Scientist: How can a nanobody hold on to a helical surface where acidic and basic side chains lie intermixed with leucine and isoleucine? That is the problem posed by this site on the bacterial large ribosomal subunit protein uL29.

The target sequence is: MKVNELRELERQDLLEKLKQLQEKLLDLRIQASQGRMTNPSGIRQIKKDIARIKTLLREKELGIDRGA

The starting nanobody, numbered sequentially rather than by an antibody scheme, is: QVQLQESGGGLVQAGGSLRLSCTTSGFVDDIIRMSWFRQAPGEEREFVGAIRLASGRTDYADSVKGRFTISRDNAKNTFYLQMNSLKTEDTAVYYCAALVLILSPDGPAYLKYYWGQGTQVTVSS

Modelled complex:
């Protein structure tokens, strides 16, 4: 794999992931309100992932990159 | 893992049209973007276009803008590249690629591409 095929983490990718997670969280909350929740730990994990994405967005705004 | 299979390639005359398909399987829920790339012999892979799966936003390389359109069928986990007004310069192997954002606990997040095997498109004059 060439070096320029490694994708730098972009703000747009983080925003897309955030939207994906928020939609999944809403869907799970709707399922719970209908008595159909089958993965109660899923809401907690999605909330953690959302918080992680928001932190990464803040780090990019401040120019902090932890790298891989 | 995410697995990708392209289809729909072939031989077509300049000015013609083709529709490529990319079927996804495996852990598809984590995909944030589906992209099409192409590679002519002896060249590096070049971006053609992409669709962002949560927003539905599409982006295209300038060389194909207005001629190529990306769409999806959520029920079938299938993504399409509609190629119109084809030119001989469009001759290449076309790859679909799924972009996944990997979240590591307490570590860095990063992007990973999963690639299909490619499908040949040949545009004759």
């Amino acid at each position: 794999m060439k070096v320029n095929e490694l994708r730098e983490l972009e703000r747009q990718d983080l925003l897309e992931k955030l939207k994906q997670l928020q939609e999944k969280l809403l869907d799970l909350r709707i399922q719970a309100s209908q008595g159909r929740m089958t993965n109660p730990s899923g809401i907690r994990q999605i909330k953690k992932d959302i918080a992680r994405i928001k932190t990464l967005l803040r780090e990019k705004e401040l120019g902090i990159d932890r790298g891989a | 893992q995410v697995q990708l299979q392209e289809s729909g390639g072939g031989l077509v005359q300049a000015g013609g049209s083709l529709r490529l398909s990319c079927t996804t399987s495996g852990f598809v829920d984590d995909i944030i973007r589906m992209s099409w790339f192409r590679q002519a012999p002896g060249e590096e892979r070049e971006f053609v276009g992409a669709i962002r799966l949560a927003s539905g936003r599409t982006d295209y390389a300038d060389s194909v803008k207005g001629r190529f359109t990306i769409s999806r069928d959520n029920a079938k986990n299938t993504f399409y590249l509609q190629m119109n007004s084809l030119k001989t310069e469009d001759t290449a192997v076309y790859y679909c690629a799924a972009l996944v954002l990997i979240l590591s606990p307490d570590g860095p997040a990063y992007l990973k591409y999963y690639w299909g095997q490619g499908t040949q498109v040949t545009v004759s004059s």

Colleague: All structures and binding effects here are computed, with a model scoring the interface, and none is measured. Initially, the binder's CDR1 and CDR2 loops meet the target helix from Gln12 to Gln20, while CDR3 reaches target Leu9, Lys17, Asp49, Arg52 and Ile53.

Scientist: Call the best design so far the template, with each trial mutating it and compared against it. What does Leu101 to Ile in CDR3 do?

Colleague: Predicted affinity is about the same, so the template keeps Leu. Leucine rests against target Leu9 and Lys17, and isoleucine against Asp13 and Lys17. Moving the branch seems to exchange one contact for a comparable one.

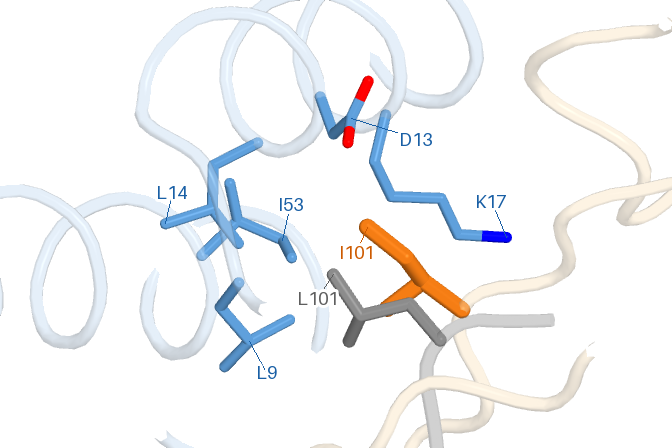
Leu101 to Ile, with the old side chain gray, the new one orange, and target residues including Leu9, Asp13 and Lys17 blue. Dashes in these pictures mark polar contacts in a single prediction; a bond that most other predictions lack is treated as absent in the text.

Scientist: And Lys112 to Arg, in the same loop?

Colleague: The two are level by the score, and Lys stays. Neither basic side chain makes a lasting contact with the target.

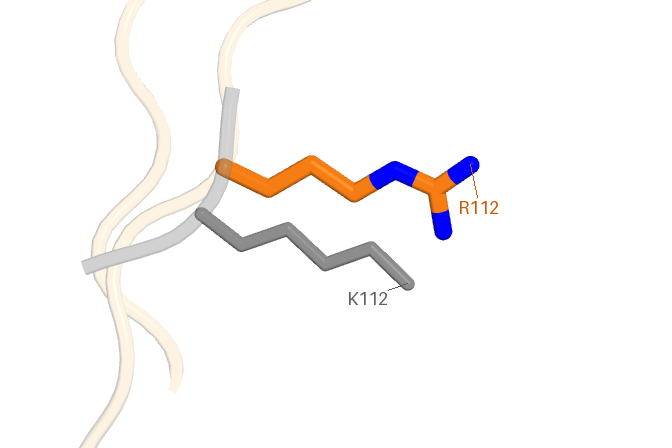
Lys112 to Arg, with no target residue near enough to draw.

Scientist: What about Arg33 to Leu in CDR1?

Colleague: Predicted affinity decreases sharply. Arginine forms a salt bridge with target Asp13, which leucine cannot do, and the variant has no reliable placement on the target. Losing that charge pair is the likely cause.

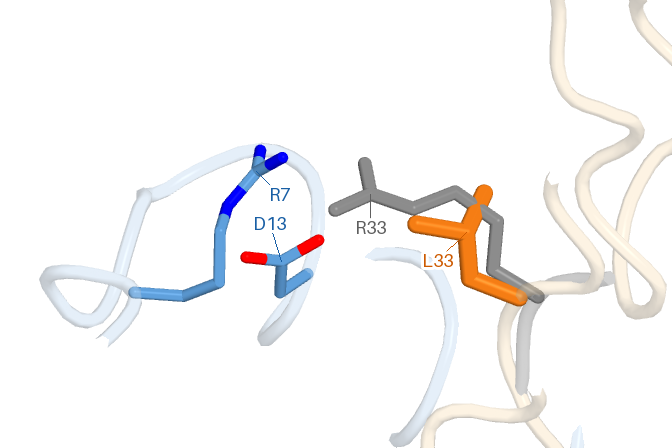
Arg33 to Leu, overlaid on the template's pose beside target Arg7 and Asp13.

Scientist: Next door, how does Ile32 to Tyr fare?

Colleague: It is inferior by the score. Isoleucine lies against target Asp13 and Lys17, whereas the tyrosine variant's pose is uncertain. The large ring may fit poorly against this part of the helix.

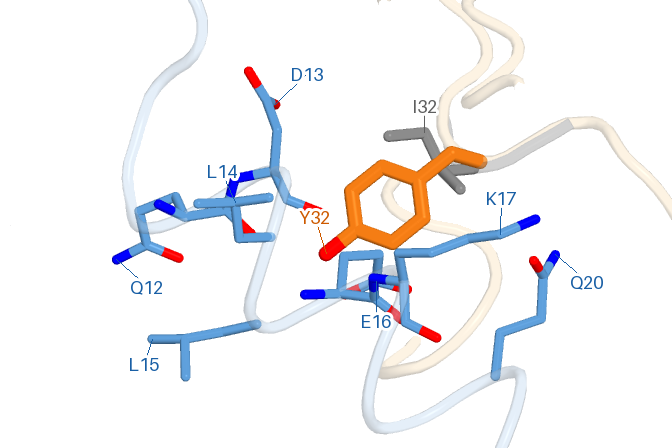
Ile32 to Tyr, overlaid on the template's pose near target Asp13, Glu16 and Lys17.

Scientist: Suppose the mutation is Arg33 to Asp.

Colleague: That design is far inferior by the score. No dependable pose emerges, but a carboxylate replacing the partner of target Asp13 would presumably turn attraction into repulsion.

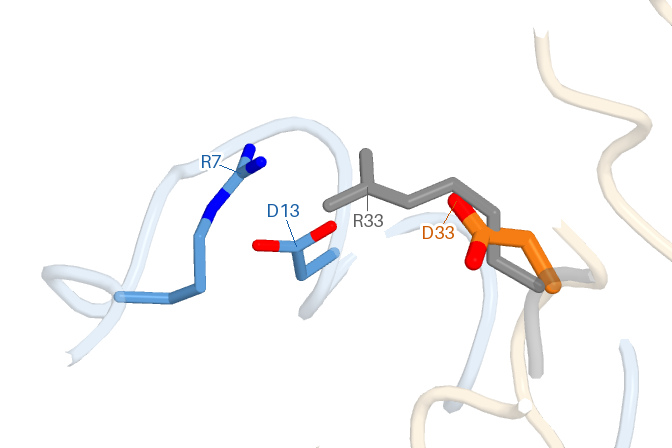
Arg33 to Asp, placed on the template's pose with target Arg7 and Asp13.

Scientist: Back in CDR3, what comes of Leu101 to His?

Colleague: A large decrease in predicted affinity. Leucine's packing against target Leu9 and Lys17 gives way to an uncertain pose. A flat, polar imidazole is probably a poor substitute for a branched hydrocarbon here.

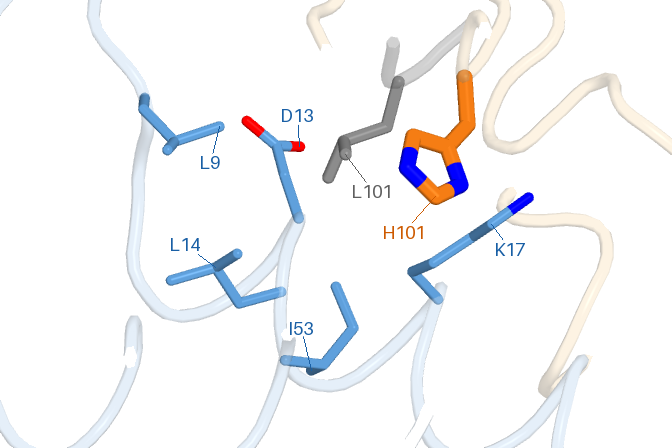
Leu101 to His, overlaid on the template's pose near target Leu9, Leu14 and Lys17.

Scientist: And Leu101 to Lys?

Colleague: By the score it is far inferior, and the template stands. This variant cannot be placed with confidence either. I infer that a positive charge is unwelcome between the target's nonpolar Leu9 and its similarly charged Lys17.

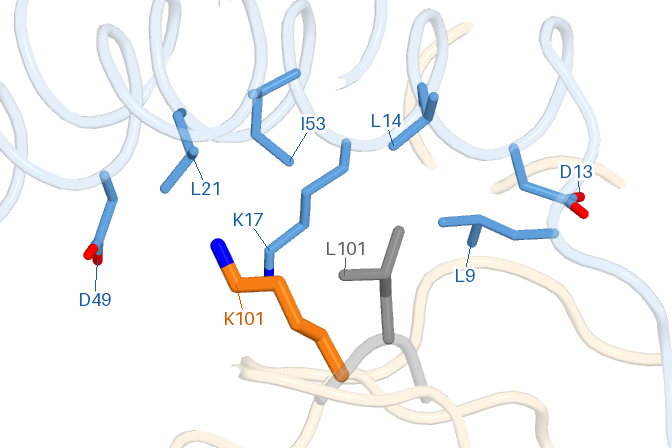
Leu101 to Lys, placed on the template's pose among target Leu9, Lys17, Asp49 and Ile53.

Scientist: What happens in CDR2 with Ala54 to Val?

Colleague: Predicted affinity hardly moves, so Ala stays. Both residues hydrogen-bond through their backbone to target Glu16 and touch Lys19 and Gln20. Valine loses alanine's packing against Glu16, and its extra carbons find no new partner.

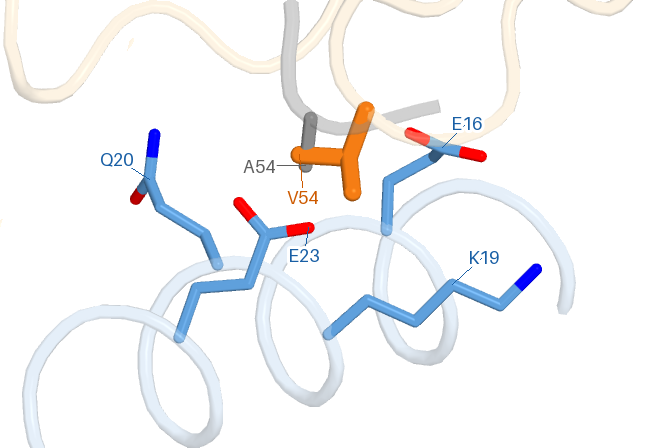
Ala54 to Val, with target Glu16, Lys19, Gln20 and Glu23.

Scientist: How about Arg33 to Gln?

Colleague: Predicted affinity decreases greatly, and there is no trustworthy pose. Glutamine can donate hydrogen bonds, but it is shorter and neutral, so it cannot form the salt bridge to target Asp13. Together with leucine and aspartate, it suggests that this position needs arginine's charge, its reach, or both.

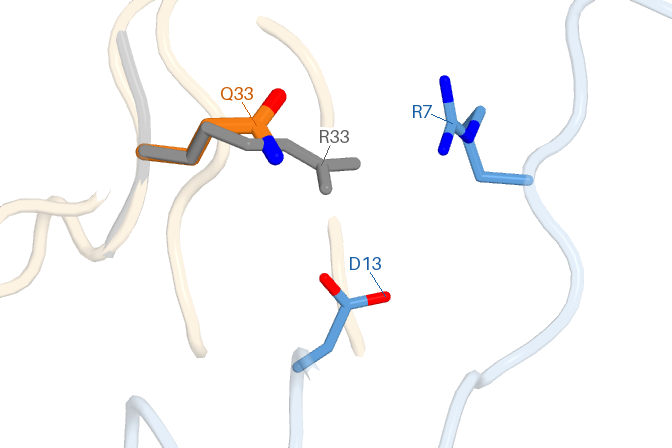
Arg33 to Gln, overlaid on the template's pose next to target Arg7 and Asp13.

Scientist: What does Asp29 to Asn in CDR1 give?

Colleague: Roughly a tie by the score, leaving Asp in place. Both hydrogen-bond to target Gln20 through the backbone, which may be why removing the side chain's charge matters little.

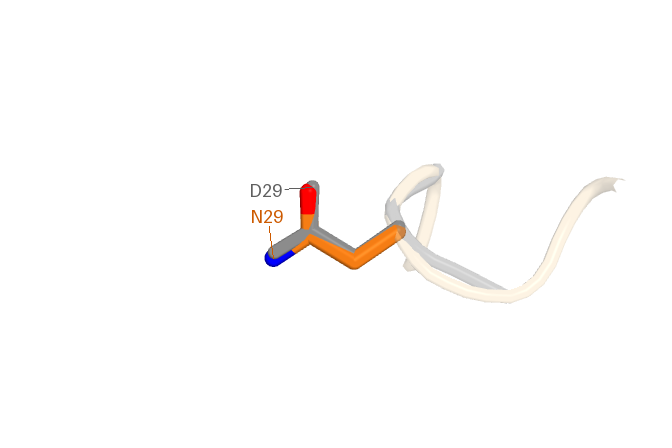
Asp29 to Asn, with the old binder laid onto the new pose and no target residue close enough to show.

Scientist: And the trial of Ile32 to Leu?

Colleague: Predicted affinity increases, and this becomes the template. Leucine keeps the contacts with target Asp13 and Lys17 and also reaches Leu14. The pose shifts: binder Arg33 and Leu99 now press against target Asp13, and binder Arg52 gains a salt bridge to target Glu16. Backbone hydrogen bonds are lost from binder Asp29 and Ile31 to target Gln20, and from binder Ala54 to target Glu16. Since the two side chains are isomers, shape seems to be what counts, perhaps by letting the loops settle around Asp13.

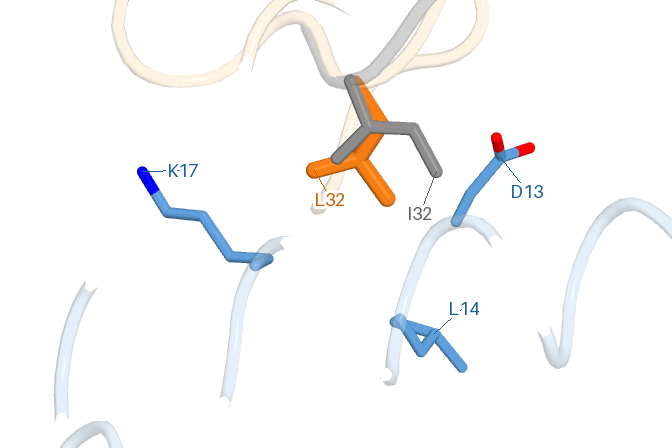
Ile32 to Leu, with the old binder laid onto the new pose beside target Asp13, Leu14 and Lys17.

Scientist: With Leu32 carried forward, what does Tyr113 to Leu in CDR3 do?

Colleague: It leaves predicted affinity about where it is, and Tyr stays. Tyrosine's hydrogen bond to target Glu10 disappears, and leucine finds no stable partner. Binder Leu111 gains contact with target Lys60, possibly compensating.

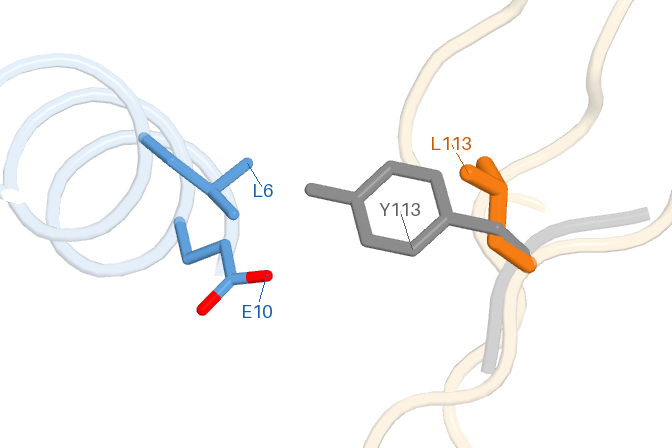
Tyr113 to Leu, with target Leu6 and Glu10.

Scientist: What about Tyr110 to Phe, nearby?

Colleague: Neither is superior by the score, so the template is unchanged. Tyrosine only grazes target Leu56, and phenylalanine brushes Leu56 and Arg66, so the hydroxyl appears dispensable. Binder Ala54 also loses its packing against target Glu16, without evident cost.

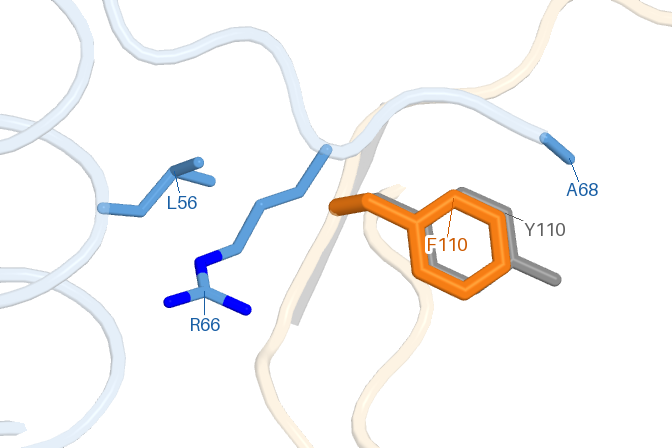
Tyr110 to Phe, with target Leu56, Arg66 and Ala68.

Scientist: And Tyr110 to Glu?

Colleague: Predicted affinity holds steady, and Tyr remains. Glutamate also just skims target Leu56, while binder Leu103 gains a backbone hydrogen bond to target Arg52. A position that accepts both a ring and an acid is probably peripheral.

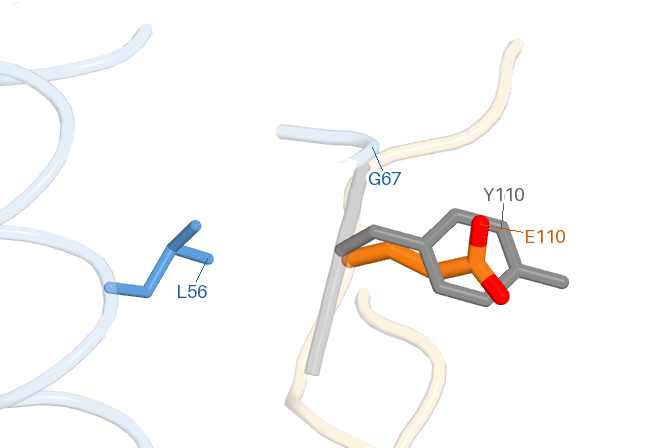
Tyr110 to Glu, with target Leu56 and Gly67.

Scientist: How does Leu101 to Trp turn out?

Colleague: Far inferior by the score. In this template, leucine sits against target Ile53. Tryptophan touches that residue plus Lys17, Leu21, Asp49 and Leu56, while binder Pro108 loses contact with target Arg66. The contacts alone don't explain so large a drop. With Ile tolerated and His and Lys disfavored, the position seems to prefer a medium-sized aliphatic side chain.

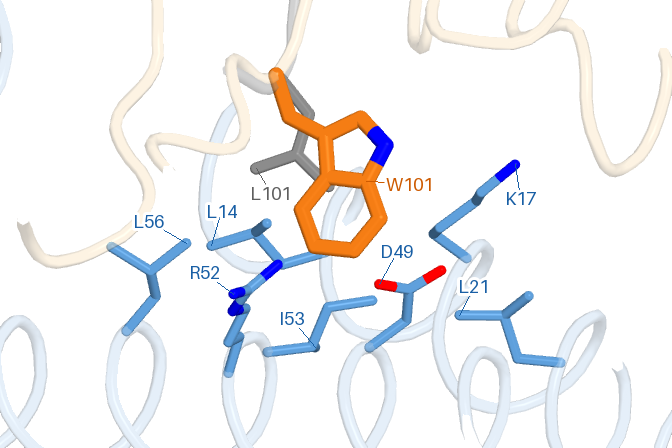
Leu101 to Trp, among target Lys17, Leu21, Asp49, Ile53 and Leu56.

Scientist: What is the outcome of Ala54 to Ile?

Colleague: It is superior by the score and joins Leu32 in the template. Alanine here touches only target Glu16, whereas isoleucine spans Glu16, Lys17 and Gln20, plausibly covering the carbon stems of these polar side chains. Binder Arg52 trades its salt bridge with target Glu16 for a hydrogen bond to the backbone of target Leu9. Valine's neutral result could reflect its shorter reach, though that trial uses the earlier pose.

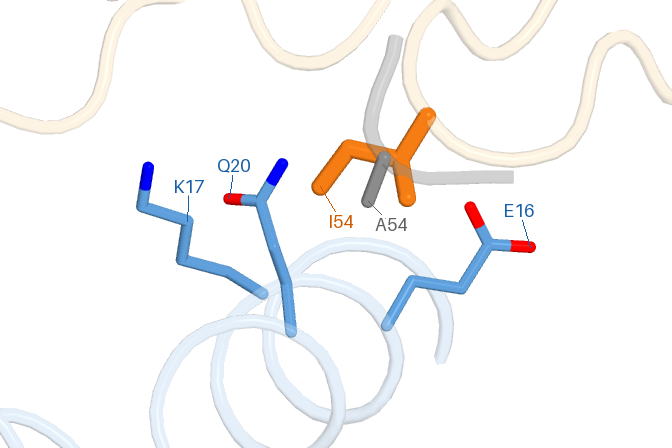
Ala54 to Ile, with target Glu16, Lys17 and Gln20.

Scientist: On that template, what does Lys112 to Glu do?

Colleague: Predicted affinity is essentially unchanged, so Lys is kept. Neither residue engages the target steadily, which probably explains why even reversing the charge has so little effect.

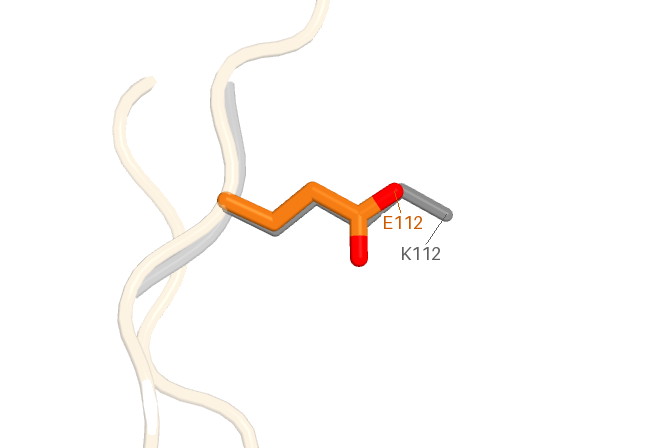
Lys112 to Glu, with no target residue within drawing range.

Scientist: And Val28 to Thr in CDR1?

Colleague: They are about equal by the score, and Val stays. Neither holds a contact with the target. Elsewhere, binder Asp30 gains a salt bridge to target Lys17 and the binder's framework Phe47 meets target Leu9, without a predicted benefit.

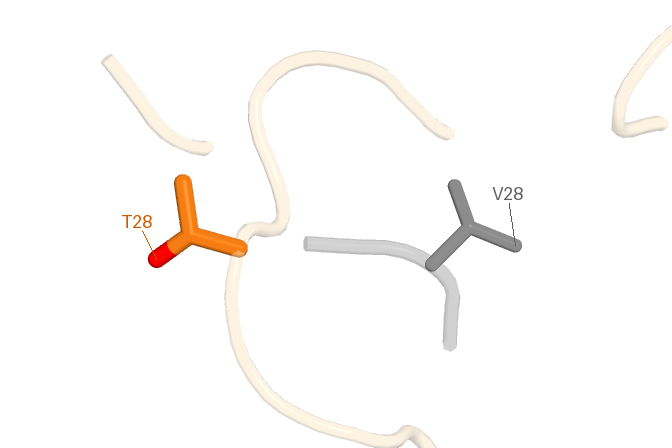
Val28 to Thr, with the old binder laid onto the new pose and no target residue near enough to show.

Scientist: What about Ala109 to Tyr in CDR3?

Colleague: Predicted affinity decreases steeply, so Ala is retained. Alanine nestles against target Arg52. In a shifted pose, tyrosine instead hydrogen-bonds to target Glu10 and Lys60 and lies against Leu14 and Leu56. Binder Leu32 gains target Glu16 and Gln20, and binder Asp29 regains its backbone bond to Gln20. However, binder Leu32 and Arg33 stop packing against target Asp13, and binder Arg52 loses its bond to target Leu9. Accommodating the ring apparently disturbs contacts worth more than those it adds.

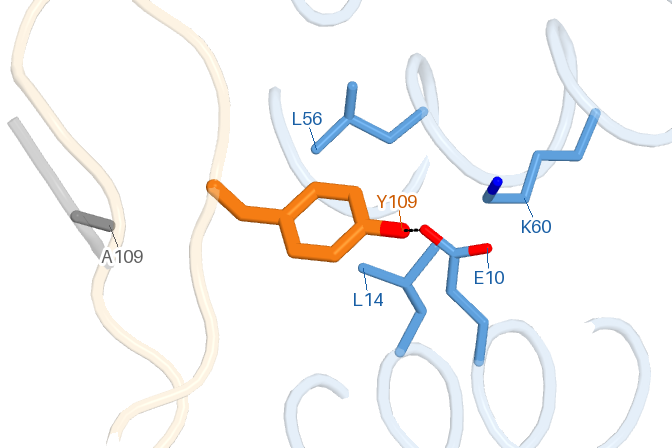
Ala109 to Tyr, with the old binder laid onto the new pose near target Glu10, Leu14, Leu56 and Lys60.

Scientist: Which design is best overall?

Colleague: The one carrying Ile32 to Leu and Ala54 to Ile. It is far superior to the start by the score, and its interface is predicted with moderate confidence.

Its sequence is: QVQLQESGGGLVQAGGSLRLSCTTSGFVDDILRMSWFRQAPGEEREFVGAIRLISGRTDYADSVKGRFTISRDNAKNTFYLQMNSLKTEDTAVYYCAALVLILSPDGPAYLKYYWGQGTQVTVSS

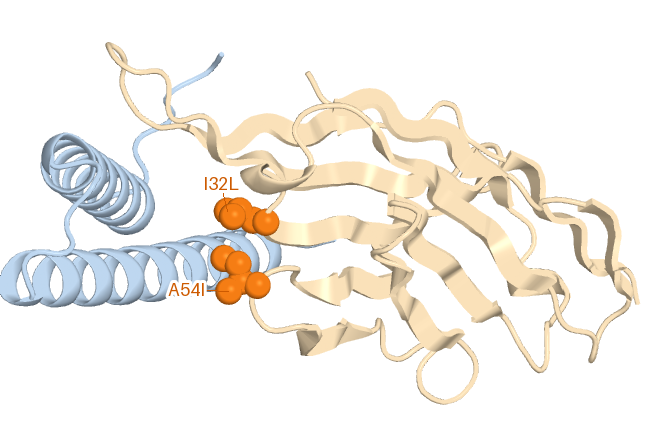
The final complex, with the target pale blue, the binder pale orange, and the mutated side chains Leu32 and Ile54 as orange spheres.

Scientist: So what does this target want from a binder?

Colleague: The predictions favor an interface centered on target Asp13, with salt bridges from binder Arg33 and Arg52 and packing from binder Leu32 and Leu99. Around it they favor aliphatic side chains of particular shapes: Leu at binder position 32, Ile at 54 across target Glu16, Lys17 and Gln20, and Leu at 101 against target Ile53, with Ile comparable there in the starting design. At binder position 109, they prefer small alanine to tyrosine beside target Arg52.

They argue against replacing binder Arg33, putting polar or charged groups at 101, or introducing bulky aromatics at 32, 101 or 109, even where contacts multiply. Binder positions 28, 29, 110, 112 and 113 tolerate the mutations tried, but show no predicted gain from them.